Target, a fibulin C-terminal Ig-like domain-containing protein: MVISLPAIRDFNRPEEIVFLRTAAPAHSAHWPNPHNIIFDIQGGNVQSSFDIVKRYERGAAVGVVRQVKPITGPLQTVLKVAMNHVTSGVISHRNIINLHIFVSKFWF

Starting binder, an 84-residue minibinder: DYDLFIKARRENGKIKVITLYIRDKSSGKIYKNIFPIRNPNVTEETVKEFAEEQAEMFGTSIEFFEDDDGIYAWSDEKLYKELN

Predicted structure:
């Protein structure tokens, strides 16, 4: 996934940049319990400028990647985000989503 | 490896939004990025400088076209024709 961001000079609240939706297979006999989905960042978090929080939408888990610190470009990174499926207190499956982030020097 | 198309149309004589299309050549997937303009210091020259910055960051080169309707920049004529 590829994202271009402007520079941010004033930062009074986190900016939501990406929404990672859990894909429930339409033919699945079992909908994953959204409480058993955990999101975290595995790498590429330059200066801890990003985080991820879980939101519930229509009963499904959504990972919301947020920019929590200002960044002045030009800069690029690959933010590695994990969607973890937890079974009996243990991660049973992990999906890595690579977010290619390009930050401009221009404020708009 | 990427191609770009940047579009900045005028509304009431003023650019209010910059749209950046990025095509990943390996997958063919196109990503749309929208930049509402809130900074009153942004000029048409700022838009052109932004387009050159994006071209450099994505490792490509762009050609400009400007008319009364706006500013347009692209790295690949096929991408421009597909999206415009």
């Amino acid at each position: 996934m590829v994202i271009s961001l402007p520079a941010i000079r004033d930062f009074n609240r986190p900016e939501e940049i990406v929404f990672l939706r859990t894909a429930a297979p339409a033919h699945s006999a079992h909908w994953p319990n959204p409480h058993n989905i955990i999101f975290d960042i595995q790498g590429g978090n330059v200066q801890s400028s990003f985080d991820i929080v879980k939101r519930y939408e229509r009963g499904a888990a959504v990972g919301v990647v947020r920019q929590v610190k200002p960044i002045t470009g030009p800069l690029q990174t690959v933010l590695k985000v994990a969607m973890n499926h937890v079974t009996s207190g243990v991660i049973s499956h992990r999906n890595i989503i690579n977010l290619h982030i390009f930050v401009s020097k221009f404020w708009f | 490896d990427y191609d770009l198309f940047i579009k900045a149309r005028r509304e009431n004589g003023k650019i209010k939004v910059i749209t950046l299309y990025i095509r990943d050549k390996s997958s063919g997937k196109i990503y749309k990025n929208i930049f509402p303009i809130r900074n009153p210091n942004v000029t048409e020259e700022t838009v052109k400088e932004f387009a050159e910055e994006q071209a450099e960051m994505f490792g490509t080169s762009i050609e400009f076209f400007e008319d009364d309707d706006g500013i347009y920049a692209w790295s690949d004529e096929k991408l421009y024709k597909e999206l415009n």

The site joined the target's first strand, around Val2 and Ser4, to its last strand and aromatic tail, Phe102 through Phe108. The binder covered it with a sheet, a loop and a helix. All structures and binding changes here were computed, and none was checked by experiment.

Replacements were always in the binder, and the residues they touched belong to the target. The template, meaning the best design so far, was initially the starting binder.

## Variant 1

Alanine went in place of Leu20, leucine in place of Glu49 and arginine in place of Glu53. Leu20 had grazed Ser4, both glutamates had rested on Phe106, and Glu53 had hydrogen-bonded to Ser104 and the Lys105 backbone.

With these replacements, predicted affinity fell sharply. No reliable complex emerged, though arginine's inability to accept Glu53's hydrogen bonds is a plausible cause.

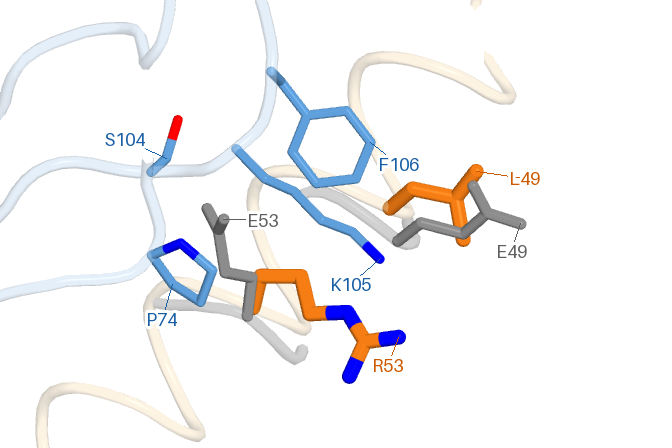
Arginine for Glu53 and leucine for Glu49 near target Ser104, Lys105 and Phe106, with old side chains gray, new ones orange and target residues blue. The close-ups each come from a single predicted structure, whose polar contacts are dashed; some don't hold up in repeat predictions, and the text doesn't count them.

## Variant 2

This variant had leucine in place of Ile22, arginine in place of Val42 and asparagine in place of Phe50. The originals had touched Val2, Phe108, and the Ser104/Phe106/Phe108 patch, respectively.

Against the template, computed affinity was much lower. The binder's placement was uncertain, but polar side chains probably suited the aromatic tail poorly.

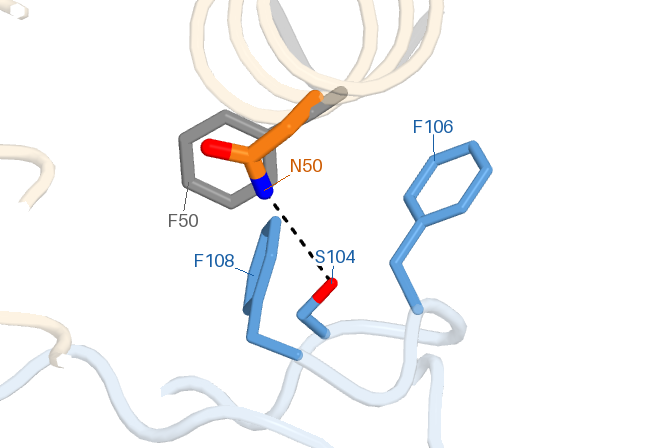
Asparagine for Phe50 near target Ser104, Phe106 and Phe108.

## Variant 3

Lysine went in place of Ile18, glutamate in place of Phe50 and tyrosine in place of Phe58. Ile18 and Phe50 had flanked Phe108, while Phe58 had covered Val2 and Phe102.

The predicted interaction was undermined. Tyr58 added a hydrogen bond to Ser4, but Glu50 no longer reached Ser104. Placing charges against Phe108 may have cost more than that bond returned.

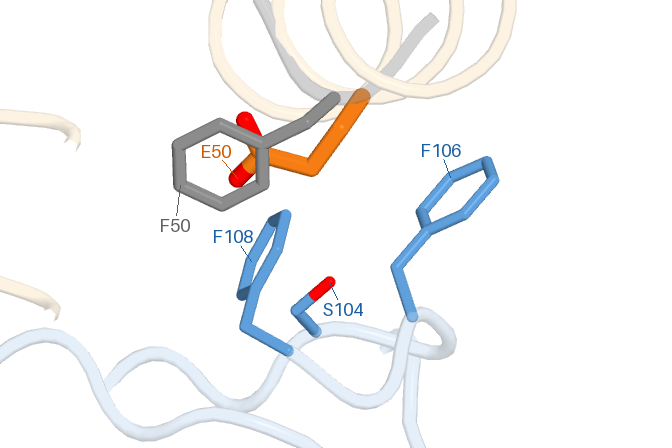
Glutamate for Phe50 near target Ser104, Phe106 and Phe108.

## Variant 4

Here threonine stood in place of Tyr2, glutamine in place of Pro36 and serine in place of Thr46. Tyr2 had met Val2, Pro36 had brushed Phe108, and Thr46 had met Phe106.

The model suggested far looser binding. Gln36 stayed marginal, while Thr2 and Ser46 made no lasting contact, probably because they were too small.

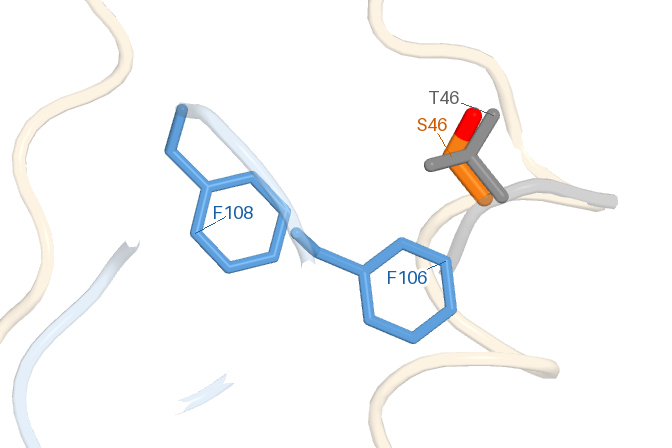
Serine for Thr46 near target Phe106 and Phe108.

## Variant 5

Arginine went in place of Ile18, glutamate in place of Ile22 and leucine in place of Phe35. The isoleucines had touched Phe108 and Val2, respectively, and Phe35 had spanned Ser4, Leu5, Pro6 and Phe108.

Expected affinity dropped steeply, and no dependable pose was found. Charging hydrophobic positions while removing a broad ring likely stripped away too much nonpolar surface.

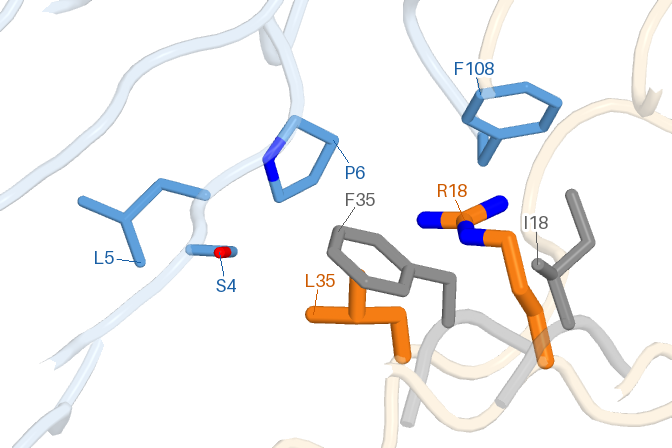
Leucine for Phe35 and arginine for Ile18 near target Ser4, Leu5, Pro6 and Phe108.

## Variant 6

This variant had glutamine in place of Asn33, leucine in place of Met57 and valine in place of Phe58. Asn33 had hydrogen-bonded to the Ser4 backbone, Met57 had touched Pro74, Phe102 and Val103, and Phe58 had covered Val2 and Phe102.

Predicted affinity rose above baseline, making this the template. Gln33 kept the bond and reached Ile3. Leu57 added Leu75 and a backbone hydrogen bond to Gln76, while Val58 retained only Phe102. The binder's Tyr2 gained Phe102 and a hydrogen bond to target His100. A smaller residue 58 may have let its neighbors settle closer, though no replacement was tested alone.

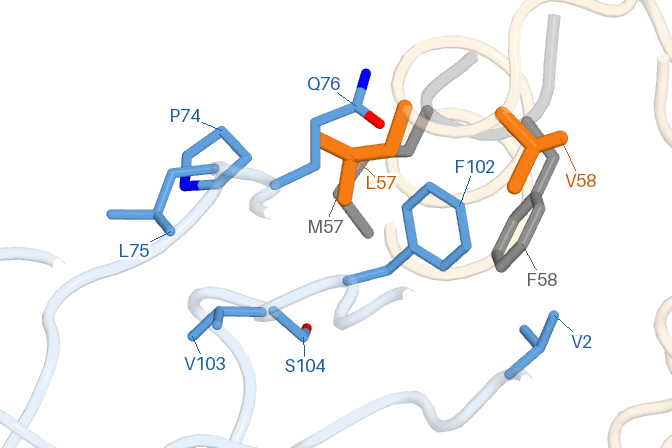
Leucine for Met57 and valine for Phe58 near target Val2, Pro74, Leu75, Gln76 and Phe102.

## Variant 7

Glutamine went in place of Asn39 and asparagine in place of Glu49. Asn39 had lain against Trp107 and Phe108, hydrogen-bonding to both backbones, and Glu49 had touched Phe106.

These replacements weakened the computed interaction. Both kept their packing, but Gln39 lost the hydrogen bonds, and the binder's Arg38 lost its backbone bond to Phe108. The longer amide probably disturbed the loop's alignment with the tail.

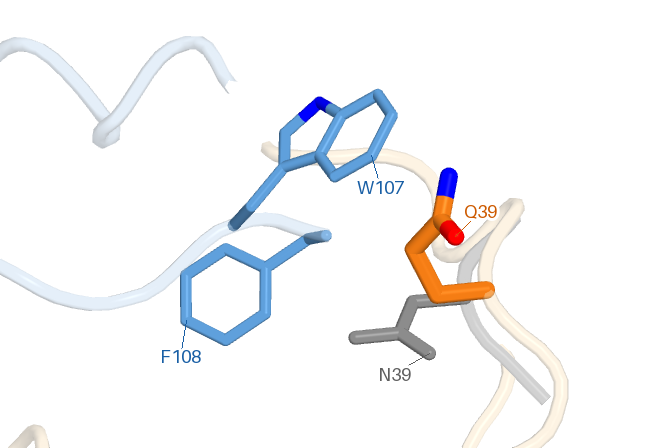
Glutamine for Asn39 near target Trp107 and Phe108.

## Variant 8

Aspartate went in place of Glu49, which had touched Phe106, and methionine in place of Val58, which had touched Phe102.

The modeled complex pointed to tighter binding, and both replacements entered the template. Each kept the same partner, so the contacts did not explain the gain. Flexible methionine may simply have fitted Phe102 more snugly.

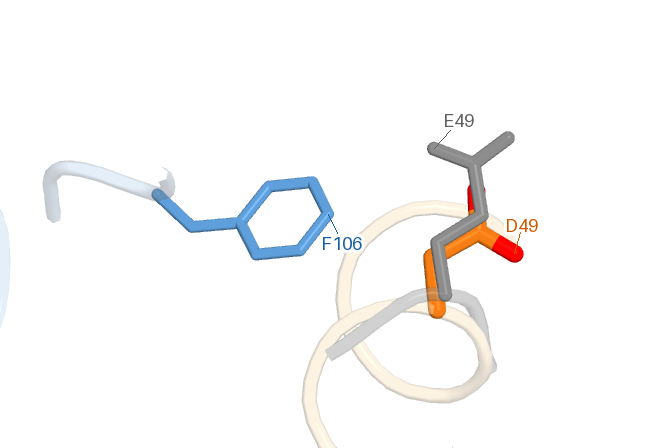
Aspartate for Glu49 near target Phe106.

## Variant 9

This variant had glutamine in place of Arg38 and alanine in place of Glu53. Arg38 had paired backbones with Phe108. Glu53 had touched Pro74 and Phe106 and hydrogen-bonded to Ser104 and Lys105.

Predicted affinity fell a long way. Gln38 preserved the backbone pairing, whereas Ala53 kept only Phe106, pointing to the missing carboxylate as the likelier cause.

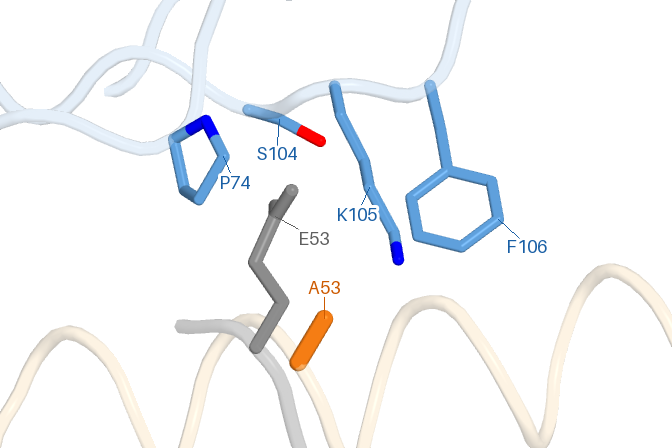
Alanine for Glu53 near target Pro74, Ser104, Lys105 and Phe106.

## Variant 10

Tyrosine went in place of Phe35, which had lain on Pro6 and Phe108, and phenylalanine in place of Met58, beside Phe102.

Computed affinity ended far below the template's. Tyr35 hydrogen-bonded to Ser4 and Phe58 reached Val2, but the binder's Gln33 and Tyr2 lost their bonds to Ser4 and His100. The hydroxyl may have displaced Gln33, and the ring at 58 may have crowded Tyr2.

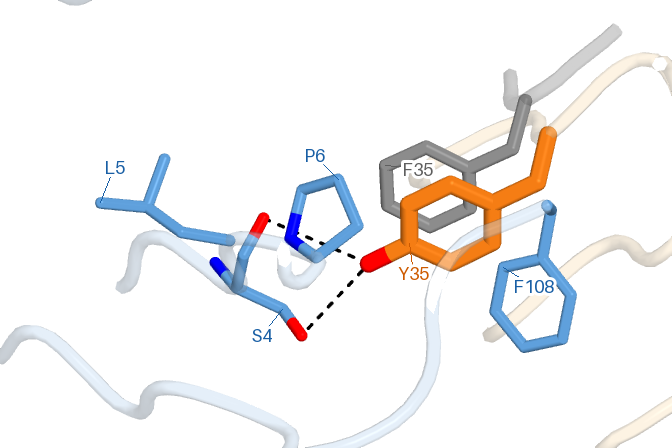
Tyrosine for Phe35 near target Ser4, Leu5, Pro6 and Phe108.

## Variant 11

Alanine went in place of Ile22, aspartate in place of Asn39 and leucine in place of Phe50. Ile22 had touched Val2, Asn39 had held Trp107 and Phe108, and Phe50 had covered Ser104, Phe106 and Phe108.

The predicted interaction was badly undermined. Ala22 still met Val2, but Asp39 lost its hydrogen bonds and Leu50 missed Ser104. Aspartate lacks asparagine's side-chain donor, which may have loosened the tail.

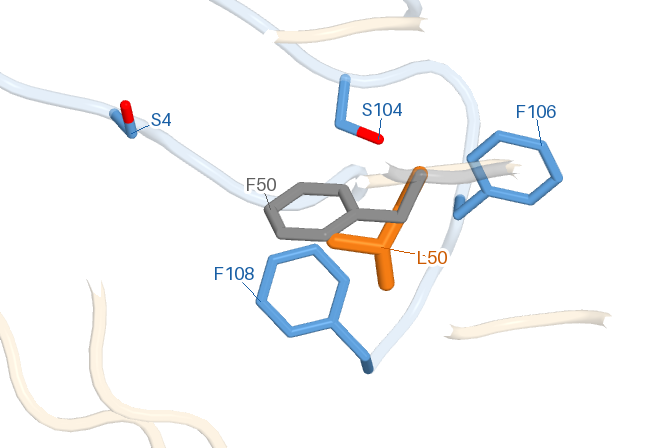
Leucine for Phe50 near target Ser4, Ser104, Phe106 and Phe108.

## Variant 12

Here valine stood in place of Ile37, leucine in place of Gln54 and lysine in place of Leu57. Ile37 had touched Phe108, Gln54 had hydrogen-bonded to Ser4, and Leu57 had engaged Pro74 through Gln76 and Phe102.

The model indicated much looser binding. Val37 only skimmed Phe108, and Leu54 and Lys57 touched just Phe102. Polarity seemed mismatched both ways, with leucine unable to bond to serine and lysine ill-suited to a nonpolar patch.

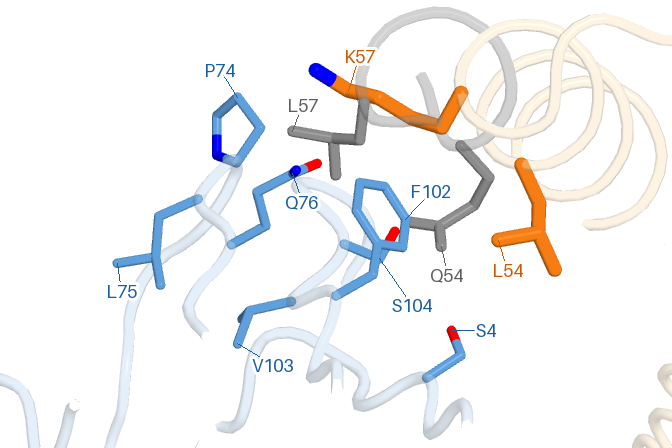
Lysine for Leu57 and leucine for Gln54 near target Ser4, Pro74, Leu75, Gln76 and Phe102.

## Variant 13

Aspartate went in place of Ile22, arginine in place of Glu53 and serine in place of Gln54. Their original partners included Val2, Ser104 and Lys105, and Ser4, respectively.

Expected affinity dropped heavily, and the binder shifted. Asp22 and Ser54 kept their partners, but Arg53 met only Phe102. Losing the glutamate's hydrogen bonds may have let the helix slide.

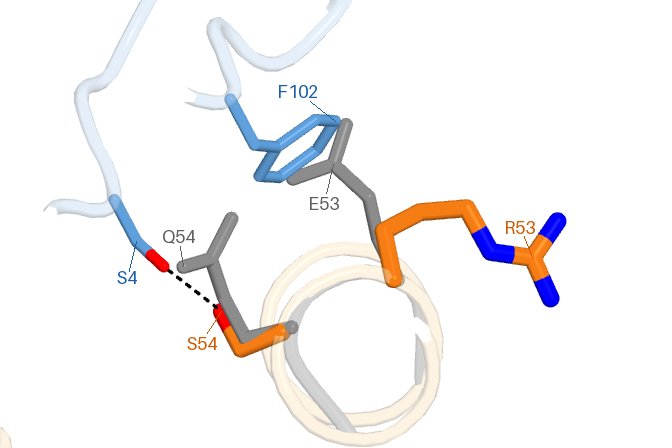
Arginine for Glu53 and serine for Gln54 near target Ser4 and Phe102, with the old binder overlaid on the new pose.

## Variant 14

This variant had histidine in place of Leu20, serine in place of Gln33 and arginine in place of Glu53. Leu20 had grazed Ser4, Gln33 had engaged Ile3 and Ser4, and Glu53 had bonded to Ser104 and Lys105.

Predicted affinity sank well below baseline. His20 and Ser33 both hydrogen-bonded to Ser4, but Ile3 was lost and Arg53 retained only Phe106. Extra bonding at Ser4 apparently could not compensate.

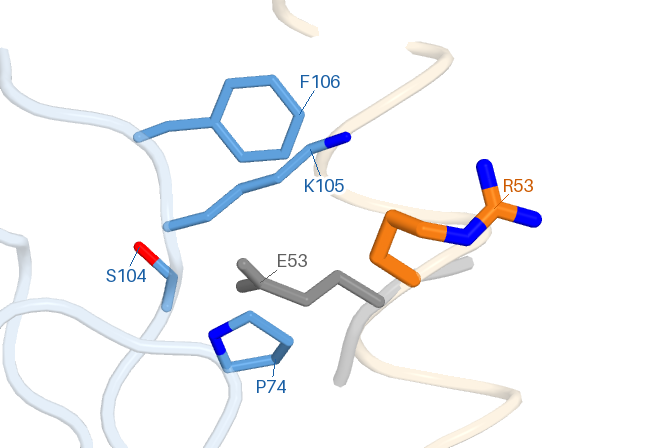
Arginine for Glu53 near target Pro74, Ser104, Lys105 and Phe106.

## Variant 15

Methionine went in place of Asn39 and threonine in place of Gln54. Asn39 had hydrogen-bonded to the Trp107 and Phe108 backbones, and Gln54 to Ser4.

The computed interaction was greatly weakened. Met39 lay against both rings without hydrogen bonding, and Thr54 had no stable partner. Nonpolar contact alone seemed insufficient.

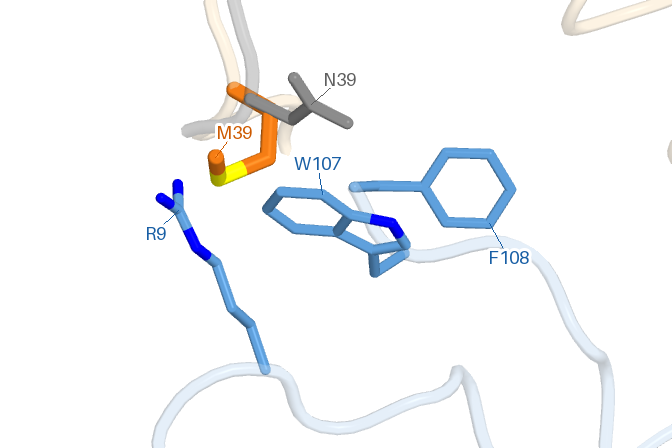
Methionine for Asn39 near target Arg9, Trp107 and Phe108.

## Variant 16

Tryptophan went in place of Phe50 and glutamine in place of Glu53. Both originals had touched Ser104 and Phe106, with Phe50 also reaching Phe108 and Glu53 reaching Pro74 and Lys105.

The modeled complex suggested far looser binding. Trp50 lost Ser104, while Gln53 kept its packing and the Lys105 bond but not the Ser104 bond. The bulkier ring, the weaker acceptor or both may have been responsible.

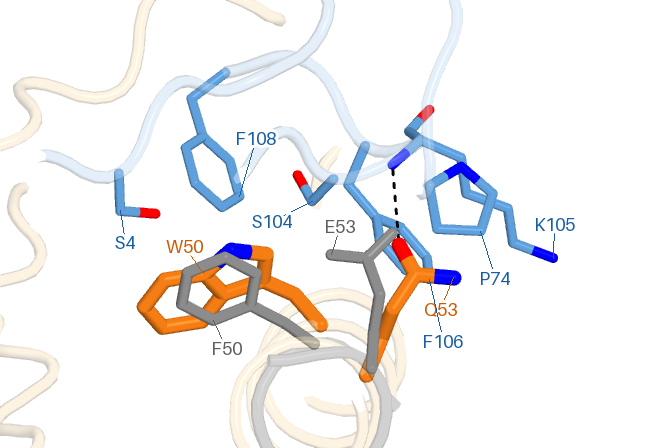
Glutamine for Glu53 and tryptophan for Phe50 near target Ser104, Lys105, Phe106 and Phe108.

## The final design

Variant 8 was the best overall, with a confidently modeled interface and far stronger predicted binding than the start. It carried Gln33, Asp49, Leu57 and Met58.

Final sequence: DYDLFIKARRENGKIKVITLYIRDKSSGKIYKQIFPIRNPNVTEETVKDFAEEQAELMGTSIEFFEDDDGIYAWSDEKLYKELN

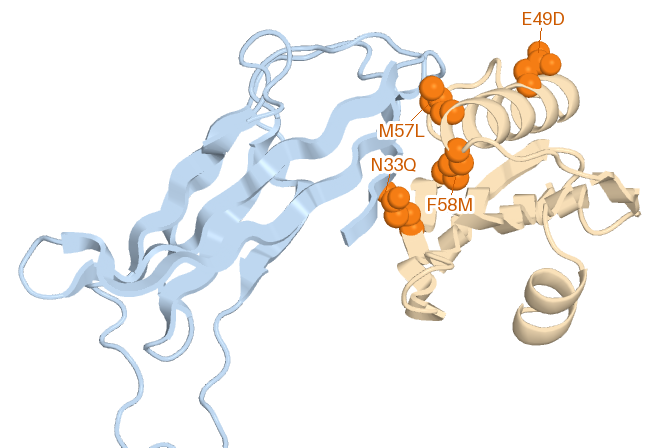
The final complex, with the target pale blue, the binder pale orange and side chains differing from the start as orange spheres.

Because replacements came in groups, individual preferences remain inferences. The predictions favored nonpolar cover for the target's Phe106 and Phe108, supplied by binder Phe50, Phe35, Ile18 and Ile37. At the other end, they favored binder Tyr2 and Ile22 over target Val2, Leu57 against target Pro74 and Leu75, and methionine at 58 against target Phe102.

They also favored precisely placed polar groups: binder Glu53 for target Ser104 and Lys105, binder Asn39 for the tail's backbone, and binder Gln33 and Gln54 for target Ser4. Every variant that replaced Phe50, Glu53, Asn39 or Gln54 was predicted to bind less well. The changes to avoid were charging the hydrophobic positions, shrinking Tyr2 or Thr46, and adding hydrogen bonds to target Ser4 at the expense of existing contacts.